The binder covers a patch of alkylmercury lyase made mostly of loops, where exposed backbone, leucines and arginines lie beside an acidic stretch of helix. It is an 80-residue minibinder that meets this surface mainly with its strands and one helix.

Target sequence: MEIELWVVPDCPNQQLAEEQLRQALDDAGLPTTGFTTRVIADETEAERSGFTGSPTILINGHDPFAEPDATPSLTCRLYRTPDGLARAPDADLLRHALEDARRS

Starting binder: SFEKEVEKILKENPKESLEAKPGYVKAQLNYKITEEELEKKVENIKRKYKDKVKERLGIDAKIQVGLSINGYLVVIVKRQ

Structure prediction before any mutation:
Amino acid sequence: MEIELWVVPDCPNQQLAEEQLRQALDDAGLPTTGFTTRVIADETEAERSGFTGSPTILINGHDPFAEPDATPSLTCRLYRTPDGLARAPDADLLRHALEDARRS
Amino acid sequence: SFEKEVEKILKENPKESLEAKPGYVKAQLNYKITEEELEKKVENIKRKYKDKVKERLGIDAKIQVGLSINGYLVVIVKRQ
Repeated sequence: MEIELWVVPDCPNQQLAEEQLRQALDDAGLPTTGFTTRVIADETEAERSGFTGSPTILINGHDPFAEPDATPSLTCRLYRTPDGLARAPDADLLRHALEDARRS
Repeated sequence: SFEKEVEKILKENPKESLEAKPGYVKAQLNYKITEEELEKKVENIKRKYKDKVKERLGIDAKIQVGLSINGYLVVIVKRQ
């Protein structure tokens, strides 16, 4: 299983995303699984990679929270969670995505 | 043009930055959003600008909302 965290330079939500991801990995039974971090530095790179905002978490190259028709952009992204809009993915929703990826 | 009319609509809060391409306008608004108001304000802004674009141009634009690294609203208005 390959996990990546993509962020913009100086993303204020990077630590939150890392905390949510670590909690999800622990809860999914993957306590020793790590992730790599990639910085998306400009709009051209965002367009080329399909990056729709920071932070983005990829599981085996797939964004489990991808929104259809989202425009690639060098912005901070908003996520729908059970508690409303948030600046990083919800840990429980991430756990489900990790469990789904293990079954594939 | 689509871009010029959208720029006029977005000037309600003077922009800190703006990028315009055919069928696409991205603007950082001079509006810093708090955690408590995030859900309601984002929903209201999406509805407001979608309605204004429809009223002024007769089209159903896609409105995408995000934040700058400093917490200011960023709005992308895209012609389908």

All structures here, and all verdicts on whether binding improves, worsens or holds, are computed rather than measured. Each round mutates the best binder so far, the incumbent, and compares the result with it.

## Round 1: L67I

Binder L67, on strand 3, makes a backbone hydrogen bond with target C76 and rests against target L78 and R87. What does its isomer isoleucine do here?

Prediction: The variant ranks far lower, and the model cannot place it reliably. Isoleucine branches closer to the backbone, which may disturb the pairing with the target.

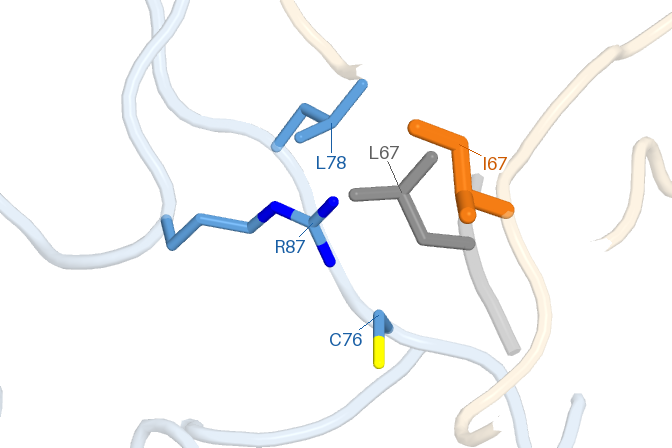
L67I near target C76, L78 and R87, with the old side chain gray, the new one orange and target residues blue. Dashes in these pictures mark polar contacts in a single prediction; a bond that most other predictions lack is treated as absent in the text.

## Round 2: L38F

On helix 2, binder L38 nestles against target L78 and L85. How does phenylalanine compare?

Prediction: A much weaker binder is expected. No dependable binding mode emerges, perhaps because the rigid ring is too bulky to fit against those leucines.

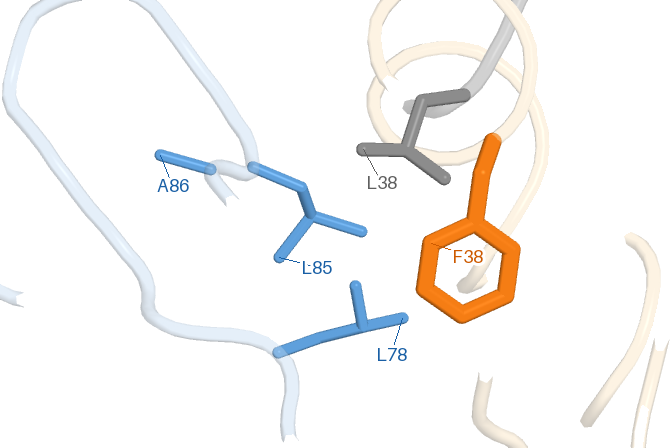
L38F superimposed on the earlier pose, beside target L78, L85 and A86.

## Round 3: Q64M

Binder Q64, on strand 3, lies against target A70 and T71 and hydrogen-bonds to the latter's backbone. What happens with methionine?

Prediction: By the model, binding is far less likely, and the placement is uncertain. Methionine has similar reach but no amide, so the missing hydrogen bond may matter.

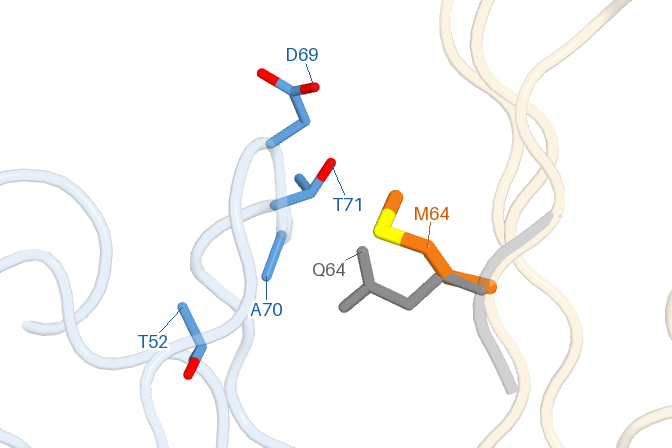
Q64M overlaid on the earlier pose, near target D69, A70 and T71.

## Round 4: I69M

Binder I69 touches target P12 from a loop. What comes of putting methionine there?

Prediction: This design ranks lower. M69 reaches target V8 and D10 as well as P12, so the contacts alone do not explain the drop. Ordering a flexible side chain may cost more than the added packing returns.

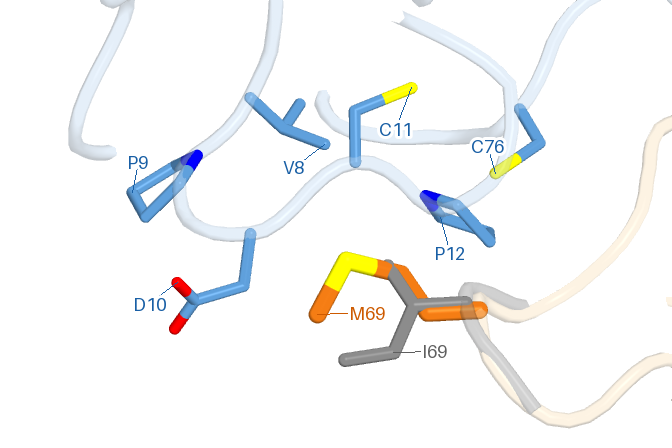
I69M among target V8, D10, P12 and C76.

## Round 5: I9F and Q64E

Binder I9, in helix 1, has no lasting target contact, while Q64 meets target A70 and T71. How do phenylalanine and glutamate fare in their places?

Prediction: The pair is expected to make a far weaker binder. F9 stays off the target, and E64 hydrogen-bonds to target T71, but the binder shifts and its E39 loses a salt bridge to target R80. Added charge near target D69 or altered packing within the binder could be responsible; the mutations cannot be separated.

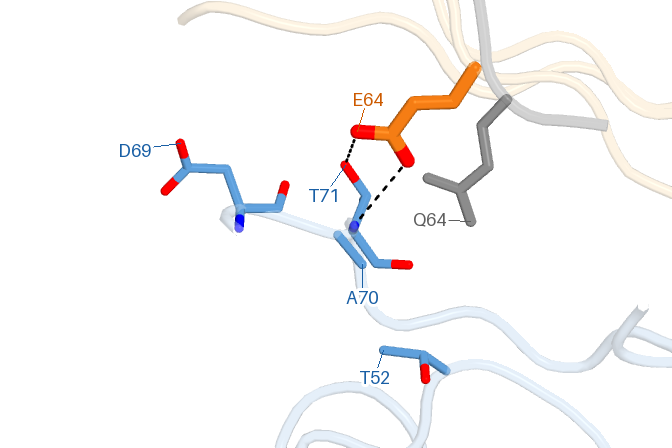
Q64E beside target D69, A70 and T71.

## Round 6: S68I

Binder S68, on strand 3, only grazes target C76. What does isoleucine change?

Prediction: The design ranks much lower and has no convincing docked position. Such a faint original contact explains little, though a large nonpolar group may fit poorly here.

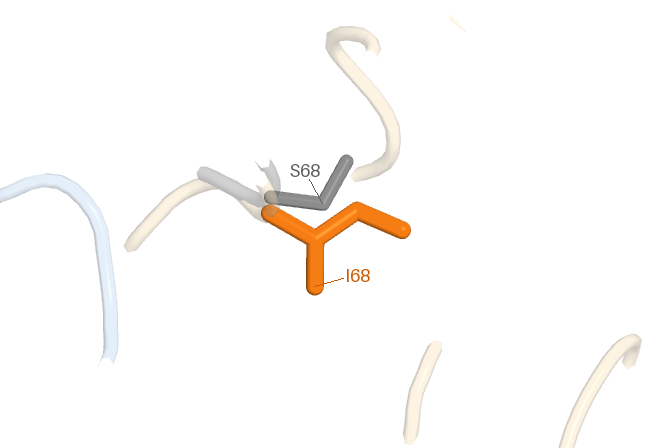
S68I, with no target residue near enough to show.

## Round 7: G66S

Binder G66, also on strand 3, brushes target C76 and L78. What follows when it becomes serine?

Prediction: A stronger binder is expected, and G66S joins the incumbent. S66 hydrogen-bonds to target T75, while binder E39 gains packing against target L85 and binder I69 against target C76. The small hydroxyl probably supplies a polar partner that glycine cannot, and serine may also steady the strand.

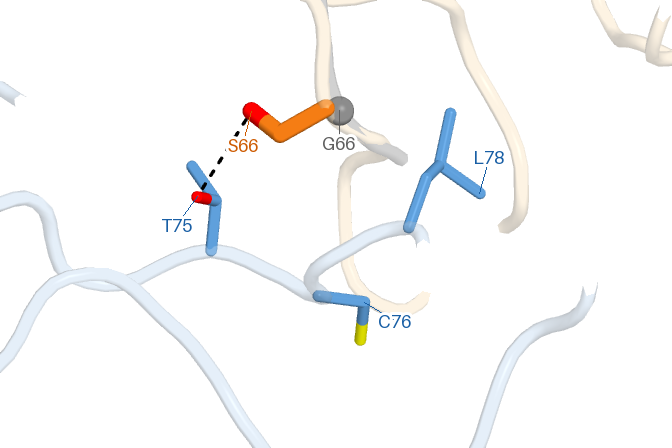
G66S alongside target T75, C76 and L78.

## Round 8: Q64F

Binder Q64 still contacts target A70 and hydrogen-bonds to the backbone of target T71. How does an aromatic ring compare?

Prediction: The model finds this variant far less likely to bind and settles on no clear arrangement. Phenylalanine adds bulk and removes the amide, either of which could upset the fit.

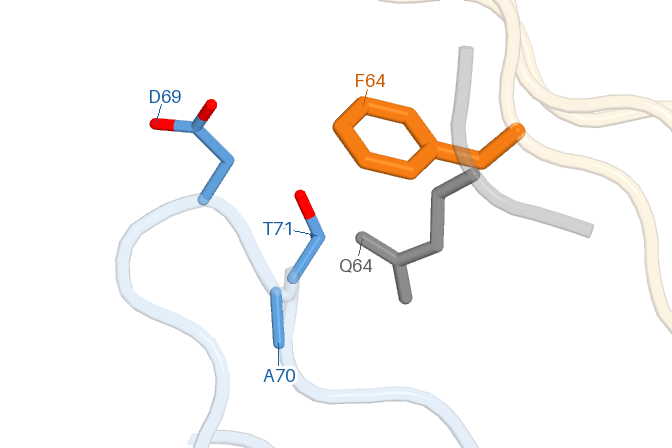
Q64F next to target D69, A70 and T71.

## Round 9: L67T and I69L

Binder L67 pairs with the backbone of target C76 and leans on target L78 and R87; binder I69 touches target C76. What do threonine and leucine do together?

Prediction: They rank lower than the incumbent. T67 keeps the backbone bond and hydrogen-bonds to target R87 but gives up leucine's packing, while L69 moves onto target V8 and T75. Lost nonpolar contact at 67 is a plausible cause, though either mutation could contribute.

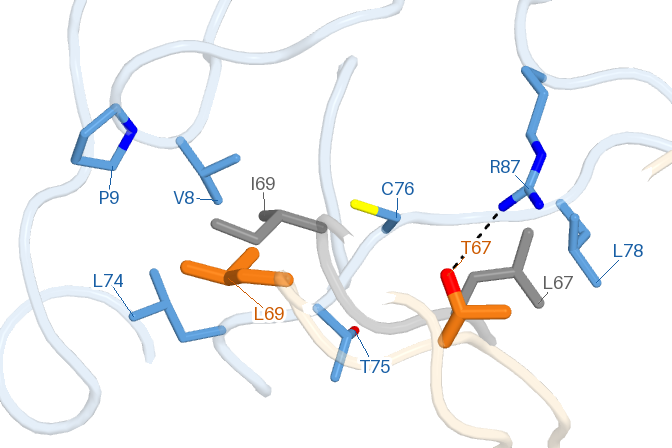
L67T and I69L with target V8, T75, C76, L78 and R87.

## Round 10: E35Y

Binder E35, on helix 2, forms a salt bridge with target R87. What is the effect of tyrosine?

Prediction: The result is expected to be a far weaker binder, with no trustworthy placement. A neutral ring presumably cannot replace glutamate's attraction to arginine.

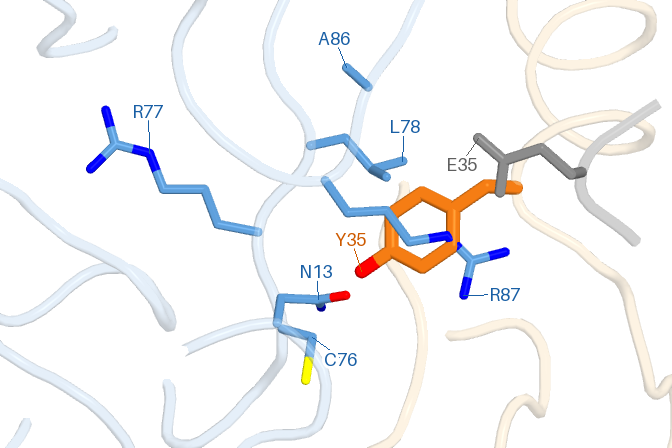
E35Y superimposed on the earlier pose, near target R77, L78, A86 and R87.

## Round 11: E39A

One helical turn along, binder E39 forms a salt bridge with target R80, and both touches target L85 and hydrogen-bonds to its backbone. What if it becomes alanine?

Prediction: Binding becomes much less likely, by the model. The complex is poorly defined, probably because a methyl group offers neither the charge nor the reach for those contacts.

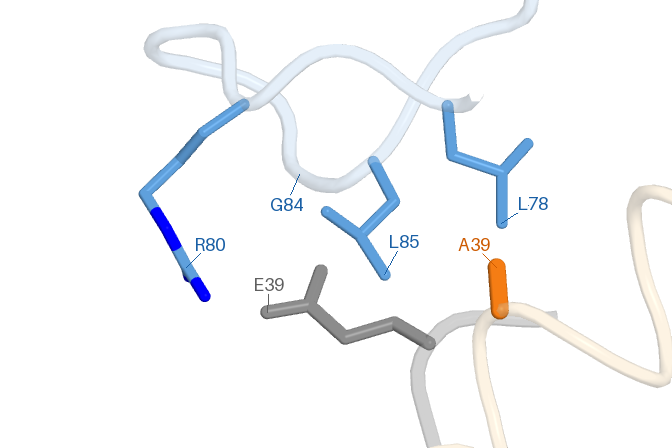
E39A facing target R80, G84 and L85.

## Round 12: S68T and G71D

Binder S68 skims target C76, and binder G71, on strand 4, has no consistent target contact. How do threonine and aspartate fare?

Prediction: The design ranks higher, and both mutations join G66S in the incumbent. D71 forms a salt bridge with target R87, T68 still only skims target C76, and binder L67 loses its packing against target L78. The new charge pair is a plausible explanation, but this round isolates neither mutation.

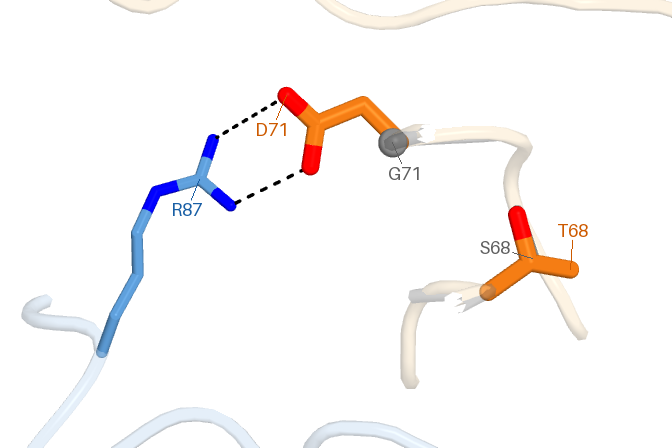
S68T and G71D with target R87.

## Round 13: I33V

Binder I33 sits in a loop, in faint contact with target R87. What does the shorter valine do?

Prediction: It ranks about level, so the incumbent stays. V33 has no persistent target contact, suggesting that the original touch contributes little.

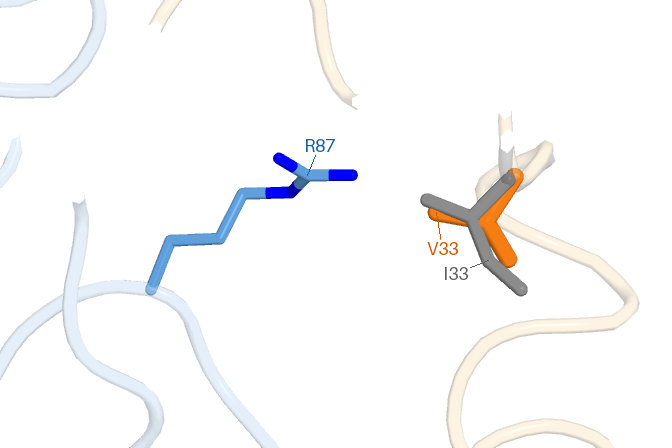
I33V near target R87.

## Round 14: E35V

Binder E35 now shares target R87 with binder D71. What happens when valine replaces the glutamate?

Prediction: A far weaker binder is expected, and the model cannot dock it with confidence. The aspartate apparently does not make the salt bridge from helix 2 dispensable.

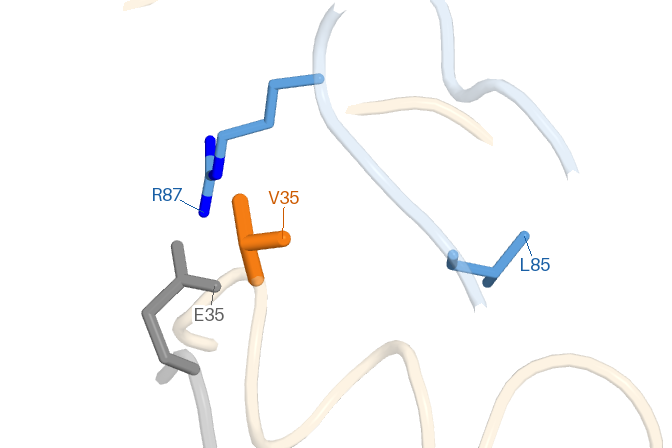
E35V overlaid on the earlier pose, beside target L85 and R87.

## Round 15: L38N and I76Q

Binder L38 rests on target L78, and binder I76, on strand 4, rests on target T71. How do polar amides compare at these sites?

Prediction: The variant ranks far lower. N38 only grazes target L85, and Q76 only grazes target T71, P72 and S73. Binder E35 also loses its salt bridge, and binder K78 its hydrogen bonds to target D69 and T71. Weaker nonpolar packing may loosen neighbouring contacts, though each mutation's share is unknown.

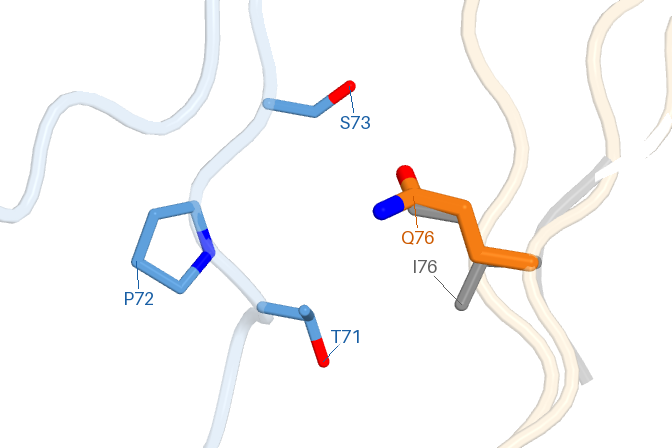
I76Q beside target T71, P72 and S73.

## Round 16: D71P

Binder D71 pairs its charge with target R87. What does proline do in its place?

Prediction: The design is less likely to bind, by the model. P71 hardly reaches target R87. This supports a role for the salt bridge, although proline could also distort the strand.

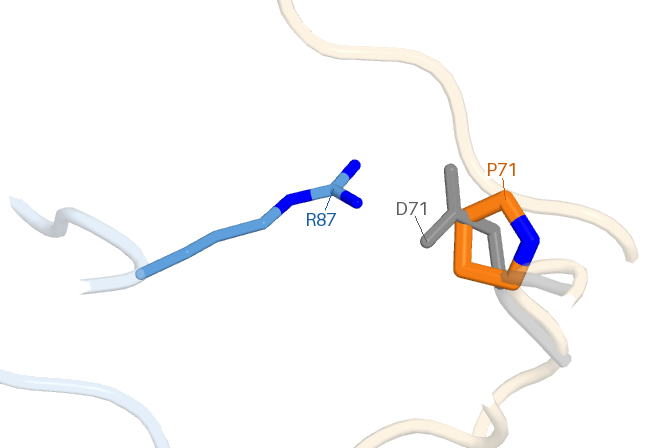
D71P next to target R87.

## Round 17: E39R and K62H

Binder E39 pairs with target R80 and touches target L85; binder K62, on strand 3, hydrogen-bonds to the backbone of target P68. What do arginine and histidine bring?

Prediction: Together they rank much lower, leaving the binding mode unresolved. Repulsion between binder R39 and target R80 is a likely factor, but K62H is not tested alone.

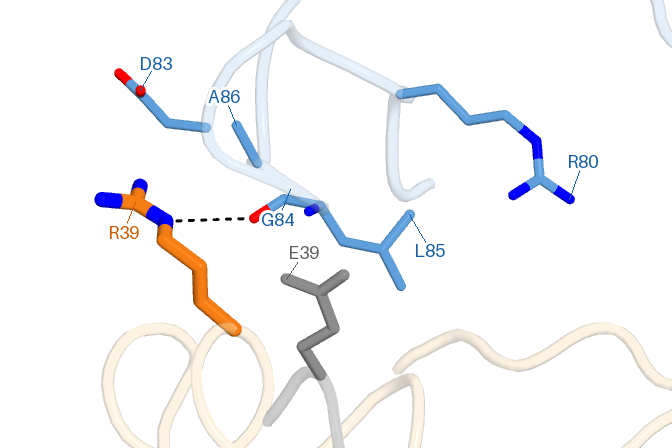
E39R near target R80, D83 and L85.

## Round 18: P22K

Binder P22 lies in a loop without regular contact with the target. How does lysine fare there?

Prediction: By the model, binding is about as likely as before, and the incumbent is kept. K22 also finds no stable partner, which probably explains the indifference, although binder L67 regains contact with target L78.

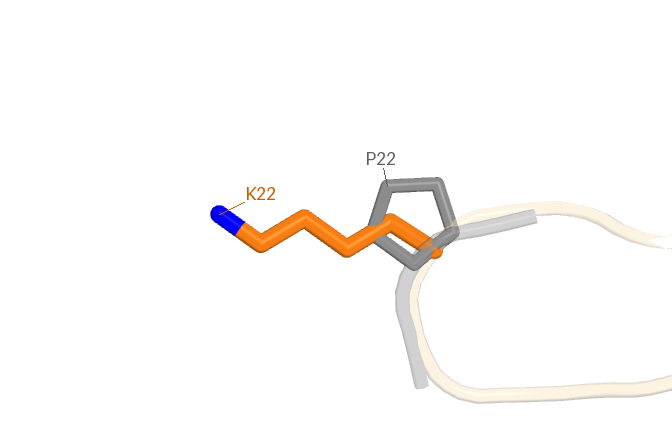
P22K, with no target residue within drawing range.

## Round 19: E35Y

Binder E35 still forms its salt bridge with target R87. What does tyrosine do now that the binder carries T68 and D71?

Prediction: It is again expected to be a much weaker binder. This time Y35 has a defined position, hydrogen-bonding to the backbone of target R77 and lying against target L78, A86 and R87, while binder V42 loses contact with target L85. The new contacts apparently cannot make up for the lost charge pair.

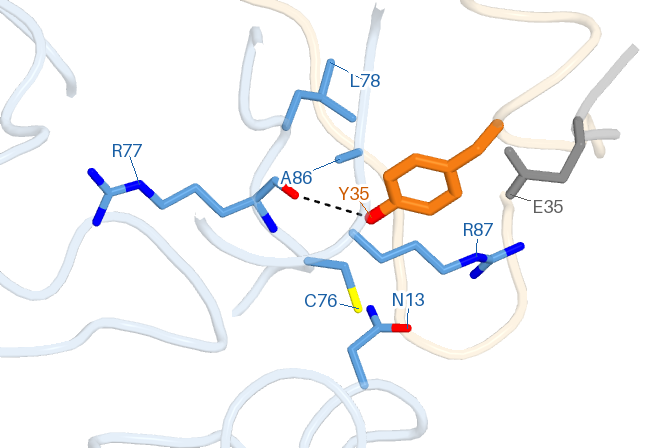
E35Y with the old binder superimposed on the new pose, near target R77, L78, A86 and R87.

## What this target wants

The best design comes from round 12. It carries G66S, S68T and G71D, ranks far higher than the start and has a confidently predicted interface.

Final binder: SFEKEVEKILKENPKESLEAKPGYVKAQLNYKITEEELEKKVENIKRKYKDKVKERLGIDAKIQVSLTINDYLVVIVKRQ

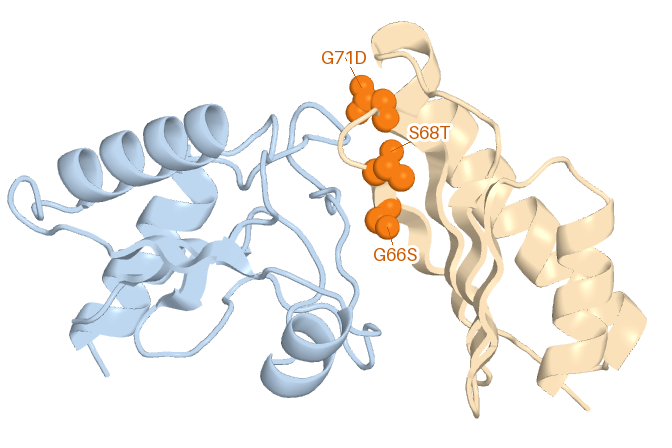
The final complex, with the target pale blue, the binder pale orange and side chains that differ from the start as orange spheres.

The predictions favor acidic side chains facing the target's arginines: binder E35 and D71 at target R87, and binder E39 at target R80. Beside them, they favor moderately sized aliphatic residues, with binder L38 against target L78 and the untested binder V42 against target L85.

Along strand 3, the favored binder uses Q64 to hydrogen-bond to the backbone of target T71, a small hydroxyl at 66 to reach target T75, and leucine at 67, whose backbone pairs with target C76. Isoleucines remain at binder 69 and 76, against target P12 and T71. Binder K21 and K26 pair with target E47 and E43, and binder K78 hydrogen-bonds to target D69 and T71, though no round tests these three lysines.

The predictions argue against removing the binder's interface acids at 35, 39 and 71, putting phenylalanine at 38, replacing the amide at 64, or introducing isoleucine at 67 or 68. Binder loop positions 22 and 33 tolerate the mutations tried but gain nothing. As I69M and E35Y suggest, touching more of this target is worth less than matching its charge and shape.